A small helical binder on a DUF4242 domain: what each mutation did at the interface

The target here is a DUF4242 domain-containing protein from Candidatus Pelagibacterales, and the chain shown may be only one domain of it. The DUF label marks a family whose function had not been assigned when it was named. Its sequence is: MKNYMVTHTFKSKEAKAKMIEVTGSMSMEDMTKAMTSENAKCQMSWSTPGDNLTMYCWWKGTDPDAINKQLESMNDFYEPHKFVECTDDIIDFNA

The site is built mostly from helices. One stretch supplies Glu14, Ala15, Lys18, Met19, Val22 and Thr23, and another supplies Asp30, Met31, Lys33, Ala34 and Met35. Loop residues Met26, Thr36, Ser37, Glu38, Ser73 and Met74 fill in around them, with Lys69, Gln70 and Phe77 from further helical parts. So the surface mixes greasy patches with lysines and a few acids.

The binder is an 88-residue minibinder with three helices. Helix 1 makes most of the contacts, helix 3 adds a few charged ones, and helix 2 makes none that are steady. The starting sequence is: PSREERIETLEIYEAFLAAAFNAIMDRLPADSEEAREAKRRYREEFARLREEFMRAMEELRGGDEAAREEGRRVLEEIRRLIDRADRQ

The two are predicted to dock like this:
Amino acid sequence: MKNYMVTHTFKSKEAKAKMIEVTGSMSMEDMTKAMTSENAKCQMSWSTPGDNLTMYCWWKGTDPDAINKQLESMNDFYEPHKFVECTDDIIDFNA
Amino acid sequence: PSREERIETLEIYEAFLAAAFNAIMDRLPADSEEAREAKRRYREEFARLREEFMRAMEELRGGDEAAREEGRRVLEEIRRLIDRADRQ
Repeated sequence: MKNYMVTHTFKSKEAKAKMIEVTGSMSMEDMTKAMTSENAKCQMSWSTPGDNLTMYCWWKGTDPDAINKQLESMNDFYEPHKFVECTDDIIDFNA
Repeated sequence: PSREERIETLEIYEAFLAAAFNAIMDRLPADSEEAREAKRRYREEFARLREEFMRAMEELRGGDEAAREEGRRVLEEIRRLIDRADRQ
């Protein structure tokens, strides 16, 4: 498993707003199941404010294809995802 | 919210459930004929429920507001299928 910083870009402000509504109503358990497979697991997710269409997520995955596969049911709401591979050297200043 | 906005909200929820279902199917063993048959049955049930959901969304687009509750009921059935499969 490798670390990826993944940029998710919504196709529109409407897609972003609806995704926020849905994720706000889902249990953390159900949302975790949607973001977890043997080959891809979302670790943390950050949305941007307002009309900015970008989210940033830390994923662990075997490769970008595994992450894309995990998210393929949501392709109608996102532009193609952008991947930056990161190392395992994570500095947590709150640990 | 408009009818189209409500439909899109339900469709996004289904997309999350589909992601969860597919991840569980990939995790479940396929190393025996019994295991492969069990996964086939889960996939067949999911496919049937998804067709039911899509039909409900078509009916809702056509103005049948009762189809909204049918769509929600089908999503709950899908969520229960996921919970059962996840416990394997």

Every structure and every binding effect described here is a computer prediction, not a laboratory measurement. Each design below was compared with the template, meaning the best design up to that point.

The first design carried D86M. Asp86, near the end of helix 3, formed a salt bridge with the target's Lys33. The swap was computed to be unfavorable, so the template stayed as it was. Met86 still rested against Lys33, but without a charge it could not keep the salt bridge, which probably explains the result.

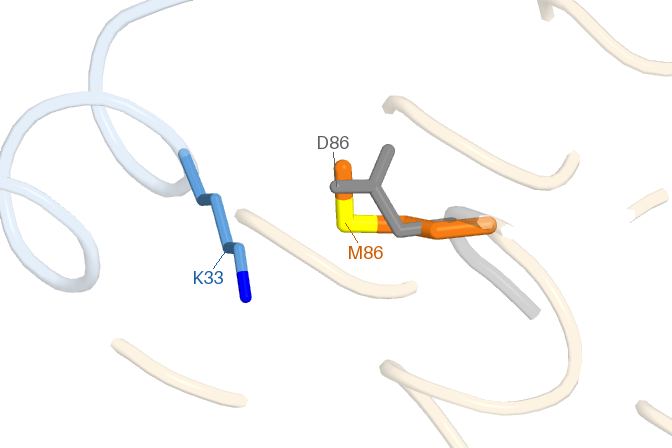
Close-up of D86M, with the old side chain gray, the new one orange and the target's Lys33 blue. Each close-up shows one of several predicted models, with close polar atoms joined by dashes; the description keeps to bonds found in a majority of the models.

Next came E59R, on helix 2, where Glu59 had no steady contact with the target. It was computed to be favorable and became the new template. Arg59 had no steady target contact either, so the interface offers no explanation for the gain.

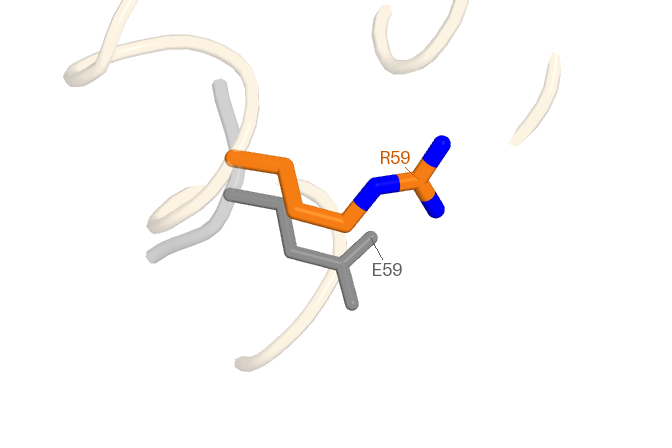
Close-up of E59R, where no target residue is close enough to be drawn.

The third design returned to helix 3 with D86E, which keeps the negative charge but lengthens the side chain. Asp86 was still paired with Lys33. The mutation was computed to be unfavorable, and the template was kept. Glu86 made the same salt bridge, so the contacts do not show why it fared worse.

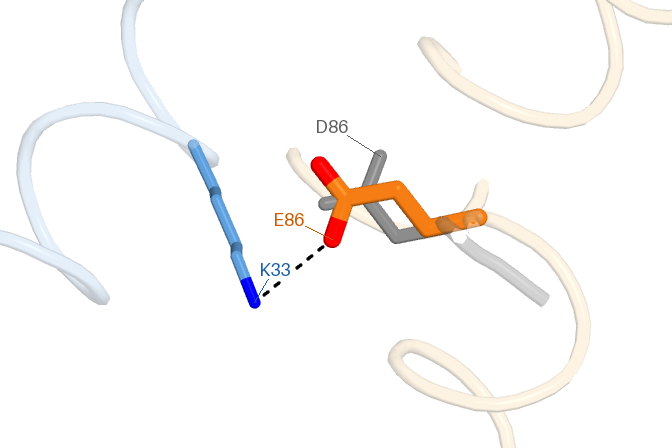
Close-up of D86E, with the target's Lys33.

Two mutations on helix 1 were then made together: E5D and E8L. Both glutamates lay against the target's Lys18, and Glu8 also formed a salt bridge with it. The pair was computed to be favorable and was carried forward. Asp5 stayed against Lys18, while Leu8 gave up the salt bridge and touched Glu14, Lys18 and Phe77. A greasy side chain beside Phe77 is a plausible source of the gain, but the two changes were not separated here.

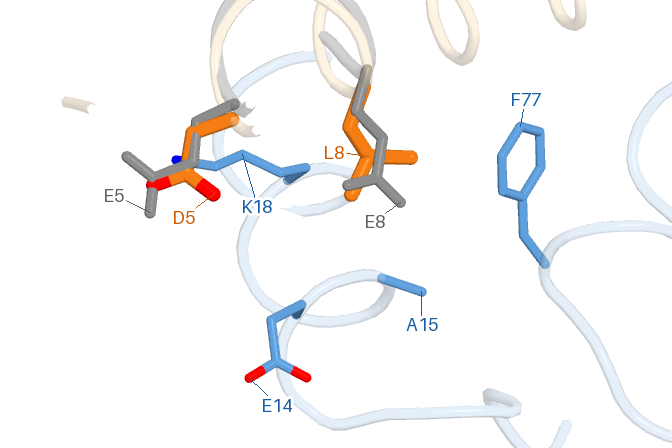
Close-up of E8L and E5D, with the target's Glu14, Ala15, Lys18 and Phe77.

D86E was tried again, now on the updated template, where Asp86 both touched Lys33 and paired with its charge. Once more the prediction was unfavorable, and Asp86 remained. Glu86 held on to Lys33 but also came near the target's Glu29, a like charge. That may have hurt here, though no such clash appeared the first time, so it cannot be the whole story.

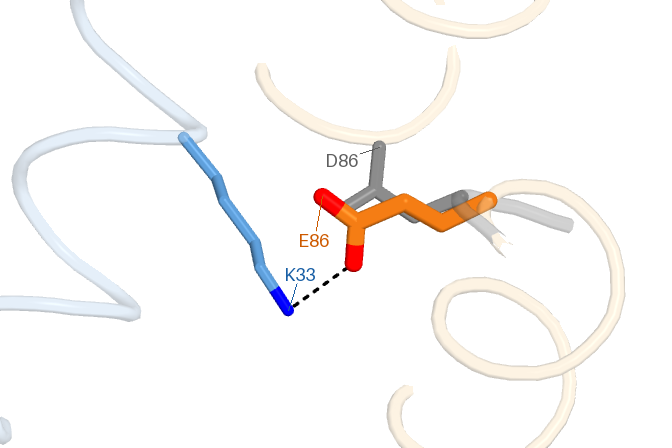
Close-up of D86E on the updated template, with the target's Lys33.

Y13M changed a helix 1 residue whose ring sat against the target's Val22 and Met26. This was computed to be unfavorable, and Tyr13 stayed. Met13 only grazed Val22 and Ser25 and lost Met26. The binder's Thr9 gained a hydrogen bond to Lys18, while Arg79 lost its contact with Asp30. The likely reason is that methionine, lacking the aromatic ring, filled this spot less well.

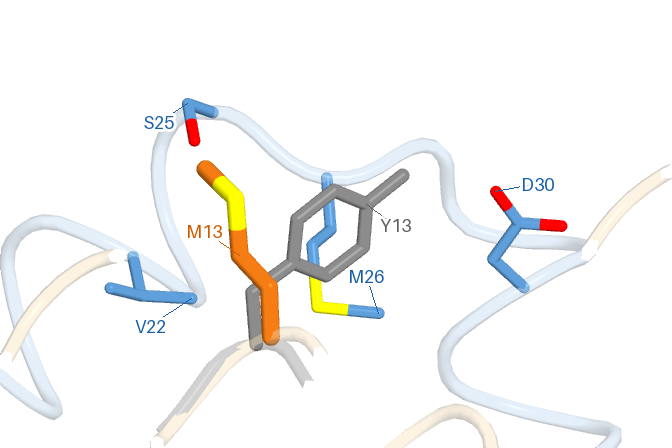
Close-up of Y13M, with the target's Val22, Ser25, Met26 and Asp30.

In the next design, R79I replaced an arginine on helix 3 that lay against the target's Asp30. It was computed to be strongly unfavorable, and the template did not change. Ile79 made only slight contact with Asp30. A positive side chain suits an acidic neighbor and an uncharged, greasy one does not, which probably accounts for much of the loss.

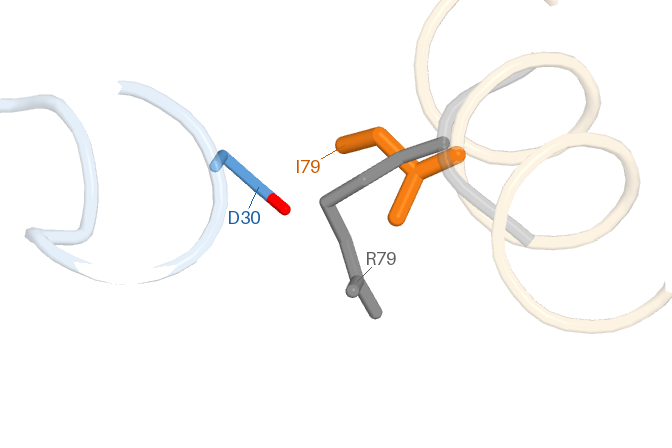
Close-up of R79I, with the target's Asp30.

A23D and D26E were introduced together further along helix 1. Ala23 was tucked against the target's Ser37, and Asp26 formed a salt bridge with Lys69. The combination was computed to be strongly unfavorable and was dropped. The model could not place either new side chain with confidence, so there are no dependable contacts to interpret, and the pair does not show which mutation did the harm.

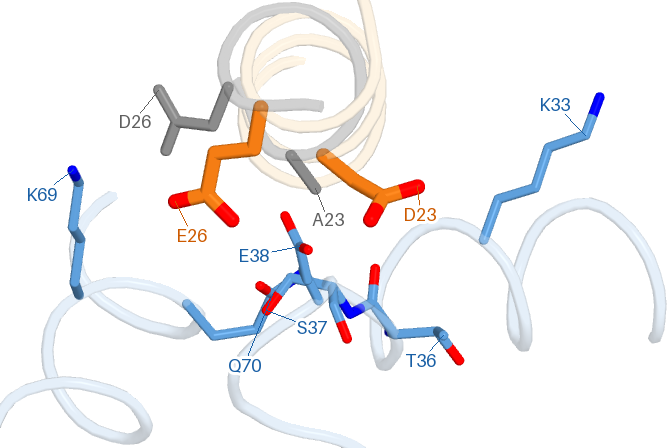
Close-up of A23D and D26E, with the target's Lys33, Thr36, Ser37, Glu38, Lys69 and Gln70.

Another pair combined L8Q and Y13R. Leu8 was touching Glu14, Lys18 and Phe77, and Tyr13 was against Val22 and Met26. Together they were computed to be unfavorable, so both original residues stayed. Gln8 kept only Lys18, and Arg13 traded its greasy contacts for a hydrogen bond to Ser25. Some new polar contacts formed nearby, including a hydrogen bond from Thr9 to Lys18. The probable cause is the loss of nonpolar contact, though the shares of the two mutations are unknown.

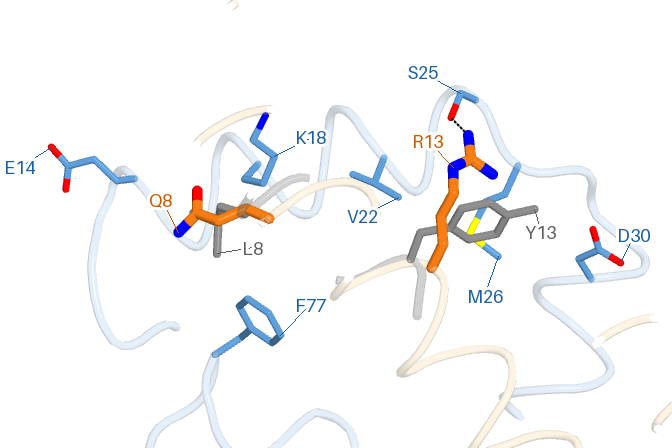
Close-up of L8Q and Y13R, with the target's Glu14, Lys18, Val22, Ser25, Met26, Asp30 and Phe77.

T9V came next, also on helix 1, where Thr9 made only light contact with the target's Lys18, Glu21 and Val22. It was computed to be favorable, and Val9 entered the template. The new side chain sat firmly against Lys18 and Val22, and the binder's Asp5 gained a salt bridge with Lys18. Valine is close to threonine in size but has no hydroxyl, so a better match to Val22 is a reasonable explanation.

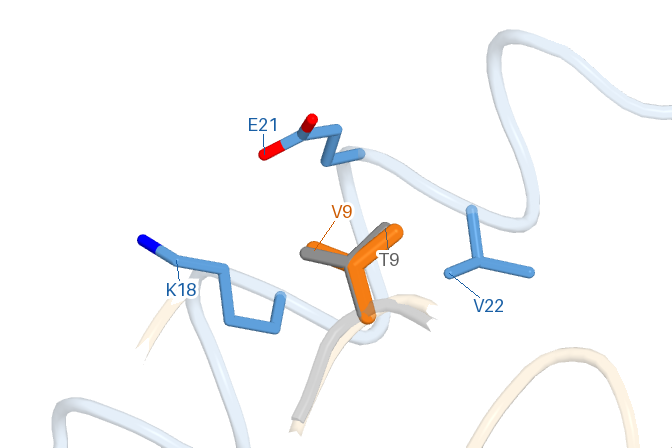
Close-up of T9V, with the target's Lys18, Glu21 and Val22.

L8N tested position 8 alone, removing the leucine that touched Glu14, Lys18 and Phe77. The prediction was unfavorable, and Leu8 stayed. Asn8 merely brushed Lys18, and Asp5 lost its contact and salt bridge with that lysine. Ile7 picked up contact with Phe77, but that evidently did not compensate. Asparagine is smaller and polar, a poor substitute for leucine beside Phe77.

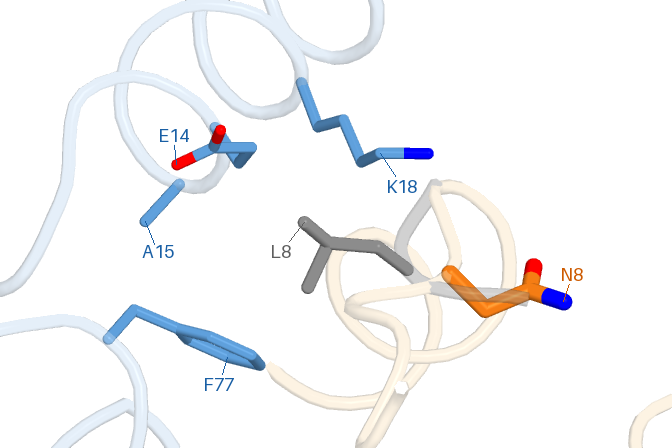
Close-up of L8N, with the target's Glu14, Ala15, Lys18 and Phe77.

E11Q altered a helix 1 residue at the rim of the interface, where Glu11 made only faint contact with the target's Phe77. Binding was computed to be essentially unchanged, and the template was retained. Gln11 made the same faint contact. With so little touching the target, the loss of the charge probably had little to act on.

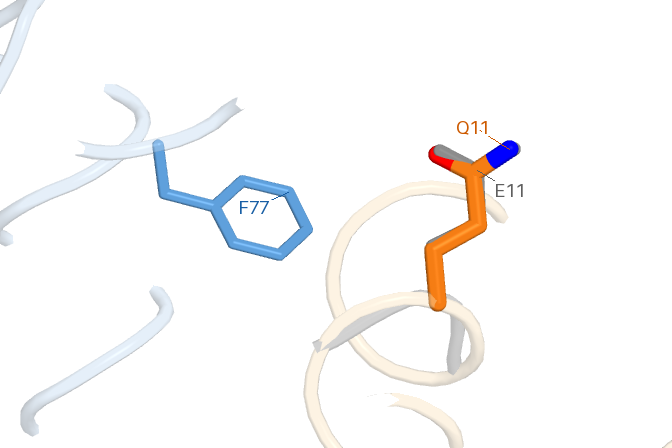
Close-up of E11Q, with the target's Phe77.

I12S went to the middle of the helix 1 contact surface, where Ile12 touched Lys18, Met19, Val22 and Phe77. This was computed to be strongly unfavorable, and Ile12 remained. Ser12 kept contact with Val22 and Phe77 but lost Lys18 and Met19. Serine is both smaller and polar, so it likely left this greasy patch poorly filled.

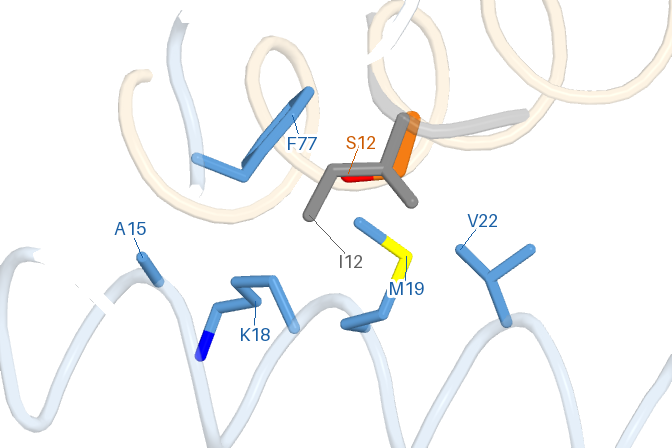
Close-up of I12S, with the target's Ala15, Lys18, Met19, Val22 and Phe77.

L8Y and A15L were then combined. Leu8 had its usual contacts with Glu14, Lys18 and Phe77, while Ala15 lay against Ser73 and Met74, with its backbone hydrogen-bonded to Ser73. The pair was computed to be strongly unfavorable and was not kept. Tyr8 just skimmed Lys18, and Leu15 kept the backbone hydrogen bond but not the side-chain contacts. Asp5 also lost Lys18. Both new side chains are bulkier, and may have fitted badly, but the blame cannot be divided.

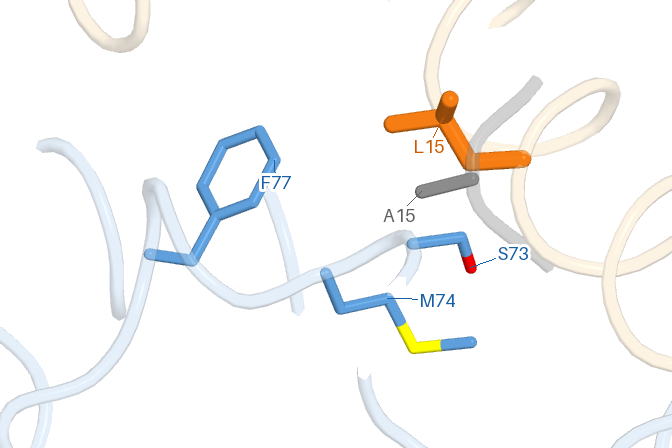
Close-up of A15L, with the target's Ser73, Met74 and Phe77.

The following design paired D5Q with N22E, both on helix 1. Asp5 touched Lys18 and formed a salt bridge with it, while Asn22 had no steady target contact. The result was computed to be unfavorable, leaving the template in place. Gln5 still touched Lys18 but, being uncharged, could not form the salt bridge. Glu22 made no steady contact. The lost charge pair is the likelier cause, though N22E was never tested separately.

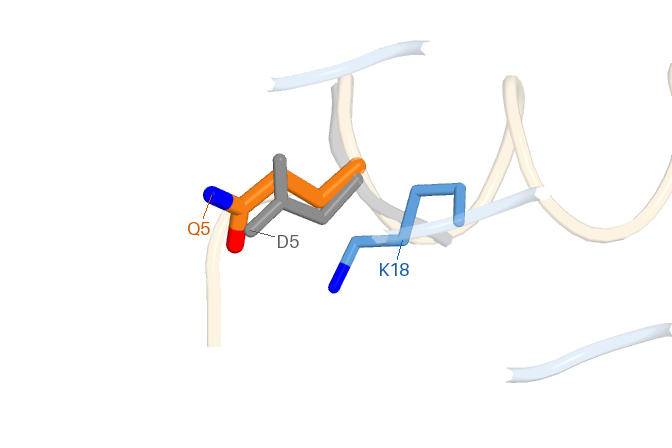
Close-up of D5Q, with the target's Lys18.

Position 11 was revisited with E11M, again starting from a glutamate that scarcely reached Phe77. The effect was computed to be neutral, and Glu11 stayed. Met11 made equally slight contact. A greasy side chain can help only if it gets close enough, and this one apparently did not.

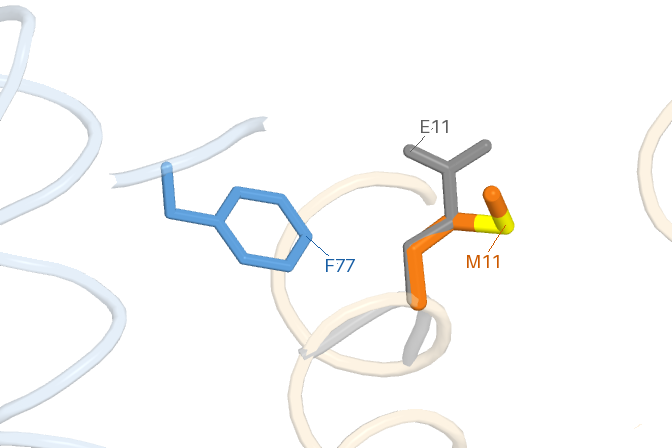
Close-up of E11M, with the target's Phe77.

A23L enlarged the small residue that sat against Ser37. It was computed to be strongly unfavorable, and Ala23 was kept. The model gave no reliable placement for Leu23, so its contacts cannot be read. The extra bulk may simply not fit there.

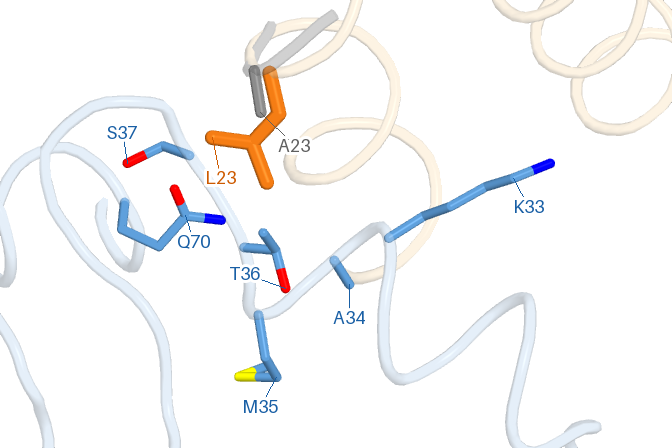
Close-up of A23L, with the target's Lys33, Ala34, Met35, Thr36, Ser37 and Gln70.

One more design joined R27Y on helix 1 with D83V on helix 3. Arg27 lay against the target's Glu38, and Asp83 formed a salt bridge with Lys33 despite sitting near the like-charged Asp30. The two together were computed to be unfavorable, so neither was adopted. Tyr27 had no steady target contact, and Val83 only lightly met Lys33. Both changes removed a charge that faced an opposite one, a probable reason, but their separate effects remain unknown.

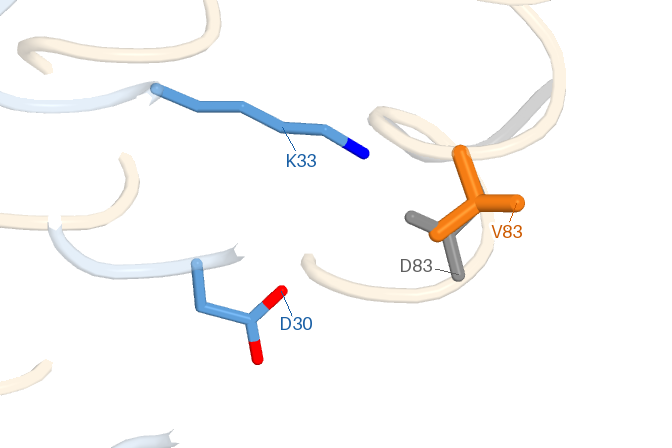
Close-up of D83V, with the target's Asp30 and Lys33.

The best design overall was therefore the template after T9V, which differs from the start by E5D, E8L, T9V and E59R. It was computed to be far more favorable than the starting design, with a confidently predicted interface. Its sequence is: PSREDRILVLEIYEAFLAAAFNAIMDRLPADSEEAREAKRRYREEFARLREEFMRAMERLRGGDEAAREEGRRVLEEIRRLIDRADRQ

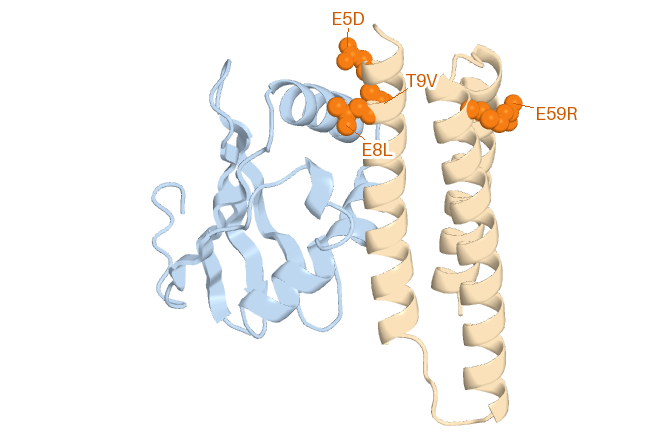
The whole final complex, with the target pale blue, the binder pale orange and the side chains that differ from the start shown as orange spheres.

What does this target want from a binder? The predictions favor a helix with a greasy face against Lys18, Met19, Val22, Met26 and Phe77. Ile12 and Val9 suit that face, and single mutations supported both over a polar alternative. Leucine at 8 beat asparagine on its own, while glutamine and tyrosine there failed only in company with other changes. Tyrosine at 13 was preferred to methionine. Phe16 touches more of the target than any other binder residue, but it was never varied, so its importance is only presumed.

Around that face, the predictions favor charges that match the target's. Arg79 belongs near Asp30, and Asp86 near Lys33, where even glutamate fell short for reasons that remain unclear. Asp5 beside Lys18, Asp26 beside Lys69, Asp83 beside Lys33 and Arg27 near Glu38 look useful too, though each was replaced only alongside another mutation.

Position 23 should stay small, since leucine there was strongly disfavored, and Ala15 may need the same care. Position 11 seems free to vary, at least among the residues tried. The benefit of Arg59, away from the interface, is best taken as a prediction without an explanation. The things to avoid are polar residues on the greasy face, bulk where the helix sits close, and the loss of a charge that already has a partner.